Scientist: The target is a HAD hydrolase-like protein from Clostridioides difficile. Its site spans helices and neighbouring loops, mixing hydrophobic and charged side chains. The binder is an antibody Fv.

Target sequence: MKTYKFIFFDADDTLFDFKKSESHAFKKLLSEFDLEFNFENYIESYRNISDKLWLDLEKNIITLNELKLLRFELFANKISLDVDSETLSKMYLNFLGECTFLITGAIDILPYLKKKYTIAIITNGISAVQKKRLENSRSQKV

Starting antibody: VH: EVQLVESGGGLVQPGKSLKLSCEASGFTFRYYAMHWVRQAPGRGLESVAYISSDGSDIKYADAVKGRFTVSRDNAKNLLFLQMNILKSEDTAMYYCARGFAVLNYWGQGTMVTVSS VL: DIQMTQSPSSLPASLGDRVTINCQASQDKKIIVNWYQQKPGKAPKLLIYYTDILKDGVPSRFSGSGSGRDSSFTISSLESEDIGSYYCQQINYRPLTFGPGTKLEIK

Modelled complex:
Amino acid sequence: MKTYKFIFFDADDTLFDFKKSESHAFKKLLSEFDLEFNFENYIESYRNISDKLWLDLEKNIITLNELKLLRFELFANKISLDVDSETLSKMYLNFLGECTFLITGAIDILPYLKKKYTIAIITNGISAVQKKRLENSRSQKV
Amino acid sequence: EVQLVESGGGLVQPGKSLKLSCEASGFTFRYYAMHWVRQAPGRGLESVAYISSDGSDIKYADAVKGRFTVSRDNAKNLLFLQMNILKSEDTAMYYCARGFAVLNYWGQGTMVTVSS
Amino acid sequence: DIQMTQSPSSLPASLGDRVTINCQASQDKKIIVNWYQQKPGKAPKLLIYYTDILKDGVPSRFSGSGSGRDSSFTISSLESEDIGSYYCQQINYRPLTFGPGTKLEIK
């Protein structure tokens, strides 16, 4: 990442509607355990936990792999859900990966920026999104 | 209710082997990571081993690496600790505990005494 | 493996005292910790996880905090049932490691 002409995008807030994707994935996760009825309270609790863990990741206190498991371990403990964090994490990430809620303006500007710069996606999210960016750059240009 | 029951402890001579078991009930065992933690008499807690829910990720404390092996049988709800080349300093109460990083359920322990 | 220290190793205190137990990583590593209480002859009991989150059913007189290599555990007003040993455990480096413990006793 030492090239002179890079532009970096935050995929969570710039290219994708992160809150729509998060809400969709989390709602599907809750429905697997018949907990969707209390979505608003559960999503609030999850977001409070998730926000704290992302701050700790930014401070290099935890790793991304740890964050993926800890957010669901802490959430499950908080709401007394007897499901392990590895299972919850895998389910959530699968549902999240099915979501492509793009922010409307990003589609219009990407072809222009691609002509002038090497485009990379930086995310606070899972490294699999960065791999998909490299493999699917044509779809993200549109 | 979550229950963890350790067994297989006892008196054993230095250099010999012993295999501990932990039987899990009241939860879906194959979904949870597990730990072995030990406590020498009058001493503090010491991590021994970690095993992920599907057994694909295993970690050992330096003091037991190369001598102890953790394993699990998810079909039978059993966690194991194979202890080889036992030393007097391995004398301890051995607990199994459930969780990735938050160990909120513990067994009652099984005592291992290594003495000639 | 990350070595942890705790201070004090033994803490005599009177009922109603505010007590504080400290925990530190031996290396220049930022830590996140859990805190456990252990009564004689019993398995450890989780009190606080992720530095400052109180487990459900644990009295509010217990609290935790942390910054960098350091974490602390506080009982705001000691009660007789709080006697026992207290252990910190760091949770962000594998394998997880415990502090050596602090024995809390009534004077």

Colleague: All structures and outcomes here are computed predictions, untested by experiment. H: and L: mark the antibody's heavy and light chains, target residues have no prefix, and numbering is sequential along each chain. Each round starts from the parent sequence, the best design so far.

Scientist: What happens with H:F100H and L:Y50R?

Colleague: H:F100, in CDR-H3, rests against L69 and L70 and makes a backbone hydrogen bond to E73. L:Y50, in CDR-L2, contacts K52, L53 and L74, and both touches and hydrogen-bonds to D56. The variant ranks lower and has no reliable pose. Polar replacements probably suit those leucines poorly, though either mutation could be responsible.

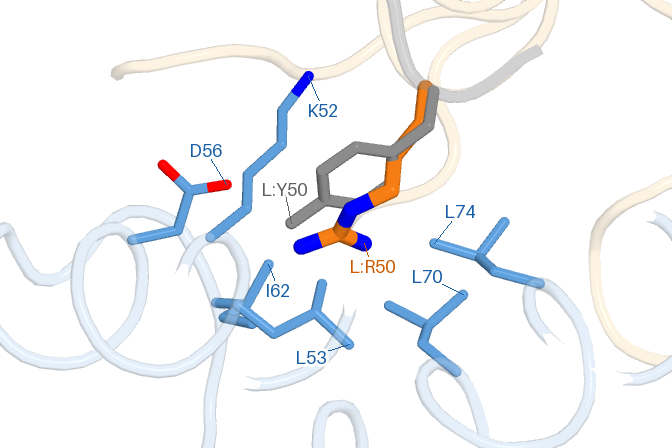
L:Y50R overlaid on the parent's pose near K52, L53, D56 and L74, with the old side chain gray, the new orange and target residues blue. Each close-up shows one of several predicted models, with close polar atoms joined by dashes; the text goes by what most predictions agree on, which may be fewer bonds.

Scientist: And H:Y32K with H:A101M?

Colleague: H:Y32, in CDR-H1, lies against V83 and D84, while the backbone of H:A101, in CDR-H3, hydrogen-bonds to E73. Predicted binding is about unchanged, so the parent stays. The lysine forms a salt bridge with D82 and a hydrogen bond to the V83 backbone. The methionine keeps the E73 bond and reaches E66 and L70, while H:F100 trades packing on L70 for E73. Gains and losses may cancel.

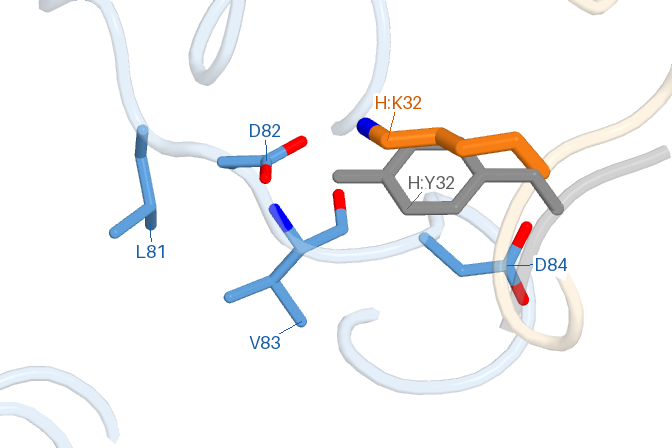
H:Y32K beside D82, V83 and D84.

Scientist: How about H:Y32W with L:Y49R?

Colleague: These replace the tyrosine against V83 and D84 and a framework tyrosine against L74 and N77. The pair is predicted to impair binding, and no dependable pose emerges. Tryptophan may crowd the target loop, or arginine may cover L74 less well than a ring.

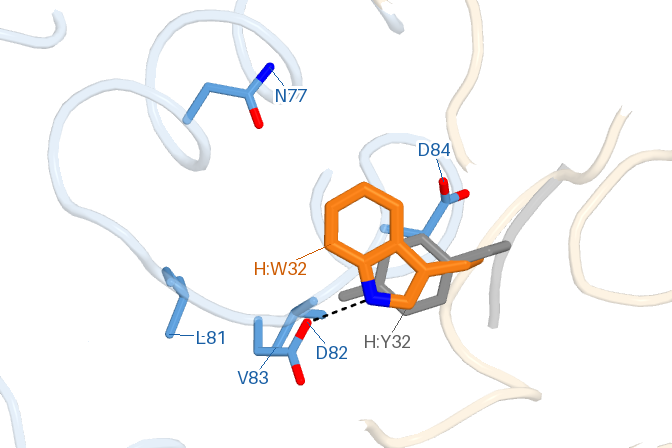
H:Y32W near N77, D82, V83 and D84.

Scientist: What do H:V102T and L:I32Y do?

Colleague: H:V102, in CDR-H3, touches E73 and hydrogen-bonds to it through the backbone. L:I32, in CDR-L1, meets I61. This variant is a poorer predicted binder, with uncertain placement. Added polarity at the first position or bulk at the second could be the cause.

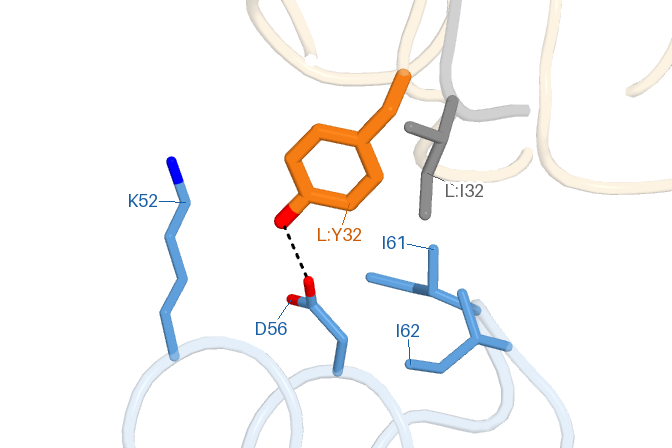
L:I32Y with K52, D56, I61 and I62.

Scientist: Where do H:F27H and H:Y50A lead?

Colleague: H:F27, in CDR-H1, only grazes D82, and H:Y50, in CDR-H2, has no consistent target contact. The design ranks about level and isn't kept. Neither replacement engages the target steadily, suggesting these positions contribute little.

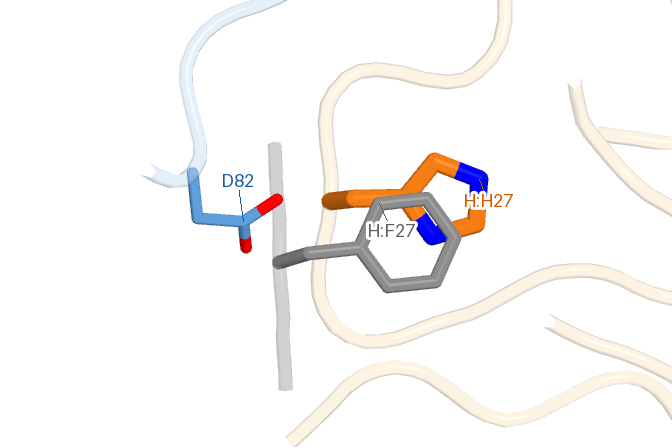
H:F27H near D82.

Scientist: What about H:G26H alone?

Colleague: That CDR-H1 glycine brushes D82. Predicted binding hardly moves, and the parent remains. Histidine makes similarly faint contact, probably because it sits at the rim of the interface.

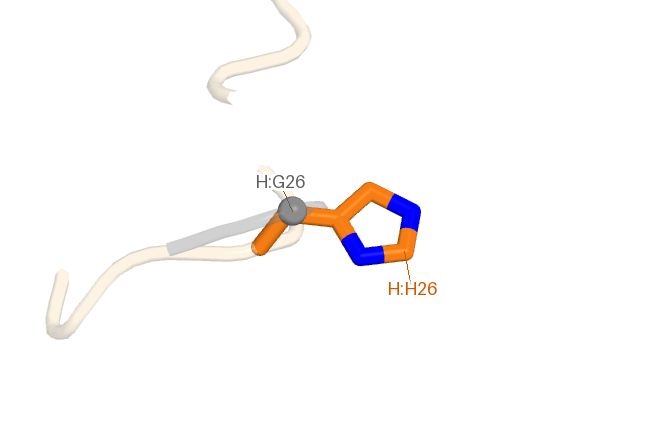
H:G26H, with no target residue close enough to draw.

Scientist: Suppose H:V102Q is paired with L:I91H?

Colleague: The valine sits against E73 with its backbone bond, and L:I91, in CDR-L3, just reaches L70. Together the mutations are predicted to diminish binding. There is no trustworthy pose to inspect, but larger polar groups may fit badly against this helix.

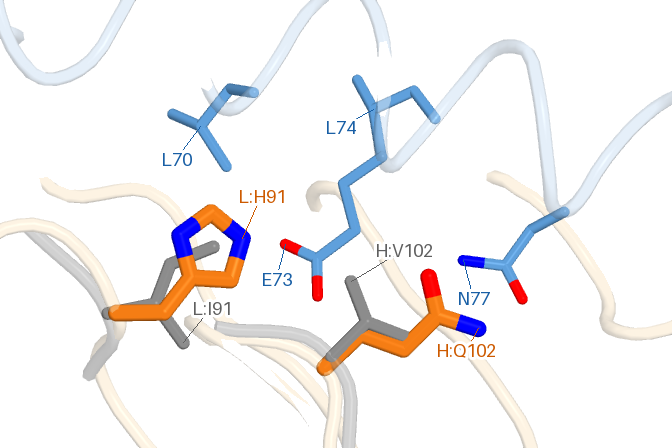
H:V102Q and L:I91H overlaid on the parent's pose, near L70, E73, L74 and N77.

Scientist: How does H:Y32G fare?

Colleague: It removes the ring lying against V83 and D84. The variant ranks far higher and becomes the parent sequence. Glycine only skims D84, H:Y31 loses its packing there too, and L:K30 comes near the like-charged K59. Those contacts don't explain the gain. Perhaps removing the side chain relieves crowding or lets CDR-H1 adopt a more suitable shape, which would fit the lack of gain in the lysine and tryptophan variants.

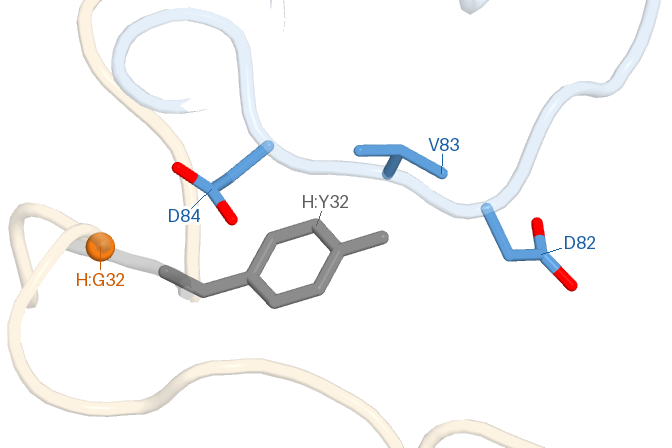
H:Y32G beside D82, V83 and D84.

Scientist: From that parent, what do H:A101R and L:I53F give?

Colleague: H:A101 offers its backbone bond to E73, and L:I53, in CDR-L2, lightly touches K52 and L74. The pair is predicted to boost binding, and both mutations carry forward. Arginine retains the E73 bond, lies along E66 and L70, and forms a salt bridge with E66. Phenylalanine settles against I49 and K52. H:R98 also gains contact with D84, and L:Y50 with L70. Charge pairing and fuller packing plausibly both help, but this round can't separate them.

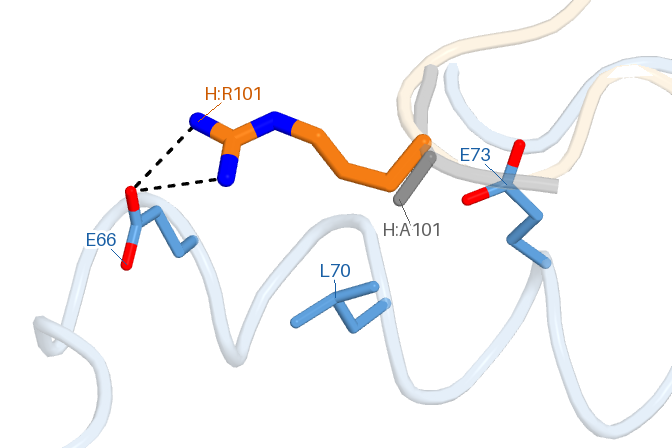
H:A101R with E66, L70 and E73.

Scientist: And H:T28A together with L:Y50I?

Colleague: H:T28, in CDR-H1, grazes D84 and T87, whereas L:Y50 now contacts K52, L53, D56, L70 and L74 and hydrogen-bonds to D56. The result is a far poorer predicted binder that can't be placed reliably. I suspect the tyrosine's loss, since isoleucine lacks both its broad ring and its hydroxyl, though that mutation isn't isolated.

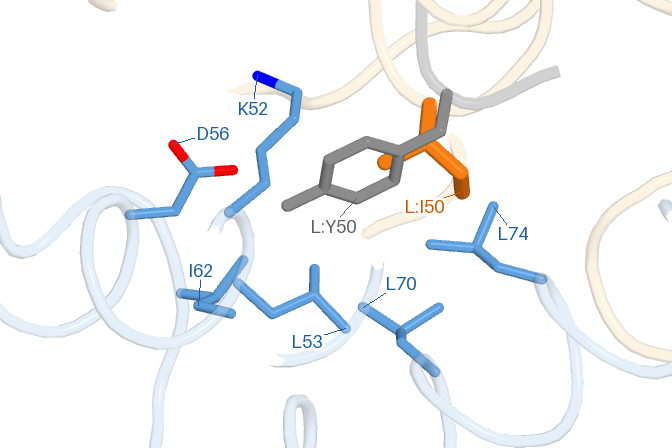
L:Y50I among K52, L53, D56, L70 and L74.

Scientist: What does H:R101Y do?

Colleague: The arginine covers E66 and L70, pairs with the charge of E66, and bonds to E73 through its backbone. The mutation is predicted to impair binding severely. Tyrosine keeps that packing and the backbone bond but loses the salt bridge, and H:F100 loses contact with E66 and L70. Although H:Y31 and L:F53 gain packing elsewhere, the result suggests that positive charge facing E66 matters more than filling the space.

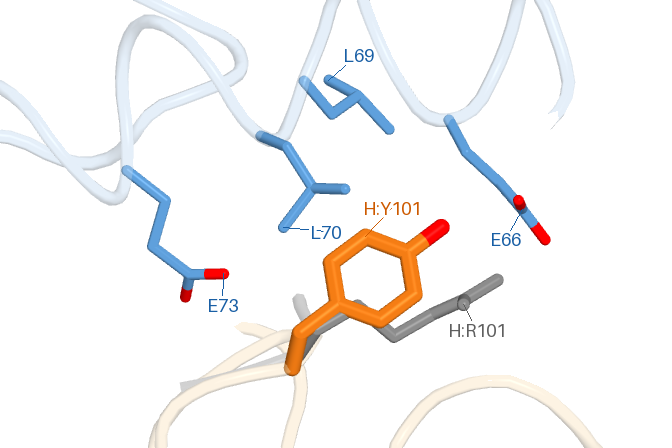
H:R101Y beside E66, L69, L70 and E73.

Scientist: What if L:Y50I comes with L:D52T?

Colleague: L:Y50 has its leucine contacts and D56 bond, and L:D52, also in CDR-L2, forms a salt bridge with K52. This design ranks far lower, with no convincing pose. It probably suffers from giving up the ring and two polar interactions at once.

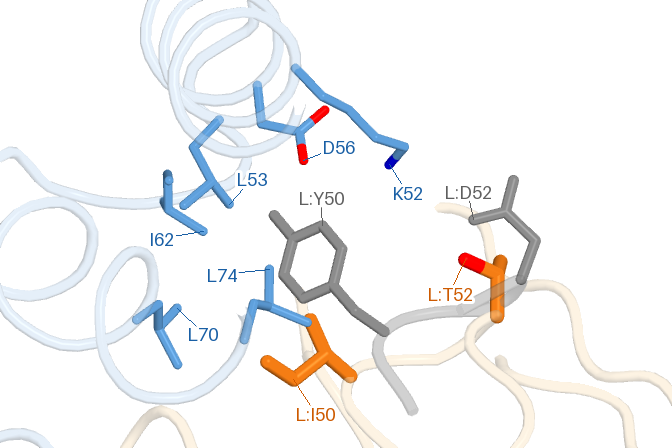
L:Y50I and L:D52T near K52, L53, D56, L70 and L74.

Scientist: How do H:Y31K and H:S52N compare with the parent?

Colleague: H:Y31, in CDR-H1, now rests on E86, T87 and K90, while H:S52, in CDR-H2, has no stable contact. The variant is a better predicted binder and becomes the parent sequence. Lysine lies against T87, asparagine brushes E86, and neighbouring H:S53 gains a backbone hydrogen bond to E86. Some light-chain contacts lapse, including the bond from L:Y49 to the L74 backbone. The added E86 bond may help, as may positive charge near this acidic stretch, but neither mutation can take sole credit.

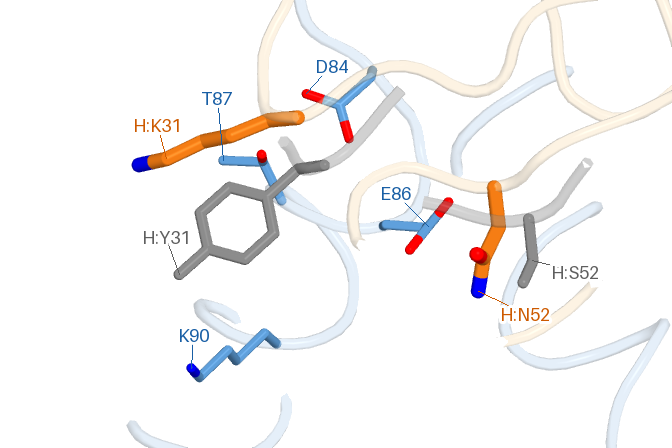
H:Y31K and H:S52N with D84, E86, T87 and K90.

Scientist: What about L:D52R by itself?

Colleague: The aspartate is the salt-bridge partner of K52. Reversing its charge is predicted to diminish binding sharply. Arginine finds no steady target contact, and other shifts include loss of the H:S53 backbone bond to E86 and of L:Y50 packing on L70. The likely cause is that attraction to K52 gives way to repulsion.

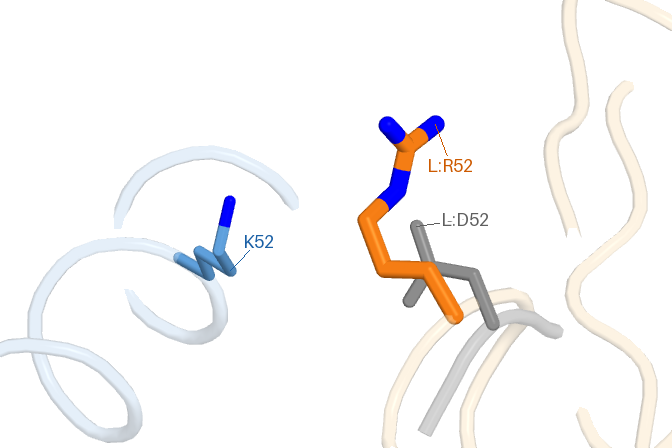
L:D52R near K52.

Scientist: And H:N104D?

Colleague: This CDR-H3 asparagine hydrogen-bonds to N77. The variant ranks about the same, so the parent is retained. Aspartate makes only glancing contact with N77 and H:R98 loses its packing on D84, but L:K55 picks up a hydrogen bond to N77, which may compensate.

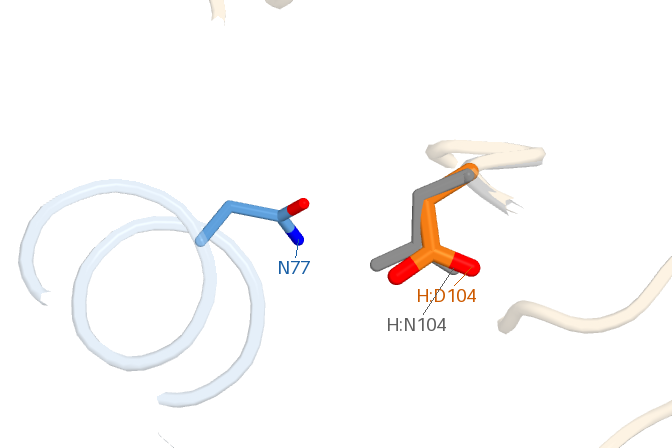
H:N104D beside N77.

Scientist: What comes of L:Y50L with L:F53Y?

Colleague: L:Y50 sits against K52, L53, L70 and L74 and bonds to D56, while L:F53 covers I49, K52 and L74. The variant is a much poorer predicted binder, and its pose is unresolved. Leucine can't supply the D56 bond, and the added hydroxyl at L:53 may be unwelcome near hydrophobic residues. Every variant replacing L:Y50 ranks lower, which points to that tyrosine, although each carries a second mutation.

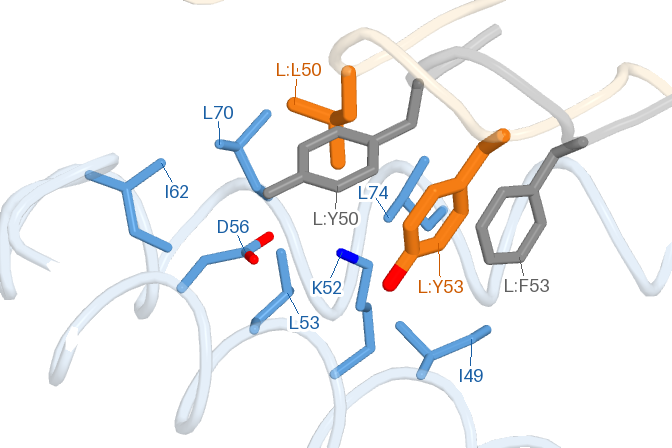
L:Y50L and L:F53Y among I49, K52, L53, D56, L70 and L74.

Scientist: Which design is best overall?

Colleague: The one carrying H:Y31K, H:Y32G, H:S52N, H:A101R and L:I53F. It ranks far higher than the start, and its interface is predicted with confidence.

Final antibody: VH: EVQLVESGGGLVQPGKSLKLSCEASGFTFRKGAMHWVRQAPGRGLESVAYINSDGSDIKYADAVKGRFTVSRDNAKNLLFLQMNILKSEDTAMYYCARGFRVLNYWGQGTMVTVSS VL: DIQMTQSPSSLPASLGDRVTINCQASQDKKIIVNWYQQKPGKAPKLLIYYTDFLKDGVPSRFSGSGSGRDSSFTISSLESEDIGSYYCQQINYRPLTFGPGTKLEIK

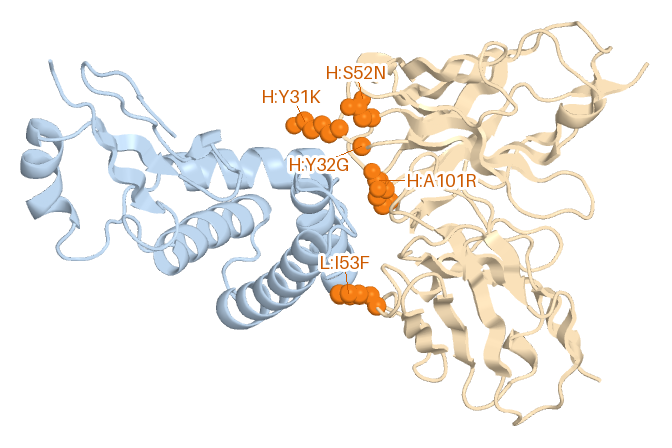
The whole final complex, with the target pale blue, the binder pale orange and side chains that differ from the start as orange spheres.

Scientist: So what does this target want from a binder?

Colleague: The predictions favor hydrophobic packing on its helices, flanked by matched charges. In CDR-H3, that means H:F100 against L69 and L70, a compact nonpolar residue at H:102, and backbone hydrogen bonds from H:100 through H:102 to E73. Arginines at H:101 and H:98 pair with E66 and D82, respectively.

On the light chain, they favor tyrosine at L:50, combining leucine contacts with a bond to D56, and aspartate at L:52 facing K52. Aromatic rings at L:49 and L:53 extend the packing around L74, and L:I32 meets I61, though the evidence for these three and for L:50 comes from paired mutations. Near the acidic stretch from D82 to E86, the preference is for glycine at H:32, with H:K31 and H:N52 as a pair and H:S53 bonding to E86.

The changes the predictions most clearly disfavor are reversing the charge at L:52 and swapping the arginine at H:101 for tyrosine. Aliphatic replacements for L:Y50 and polar substitutions at the central packing positions also look risky, while the mutations at H:26, H:27, H:50 and H:104 make little predicted difference.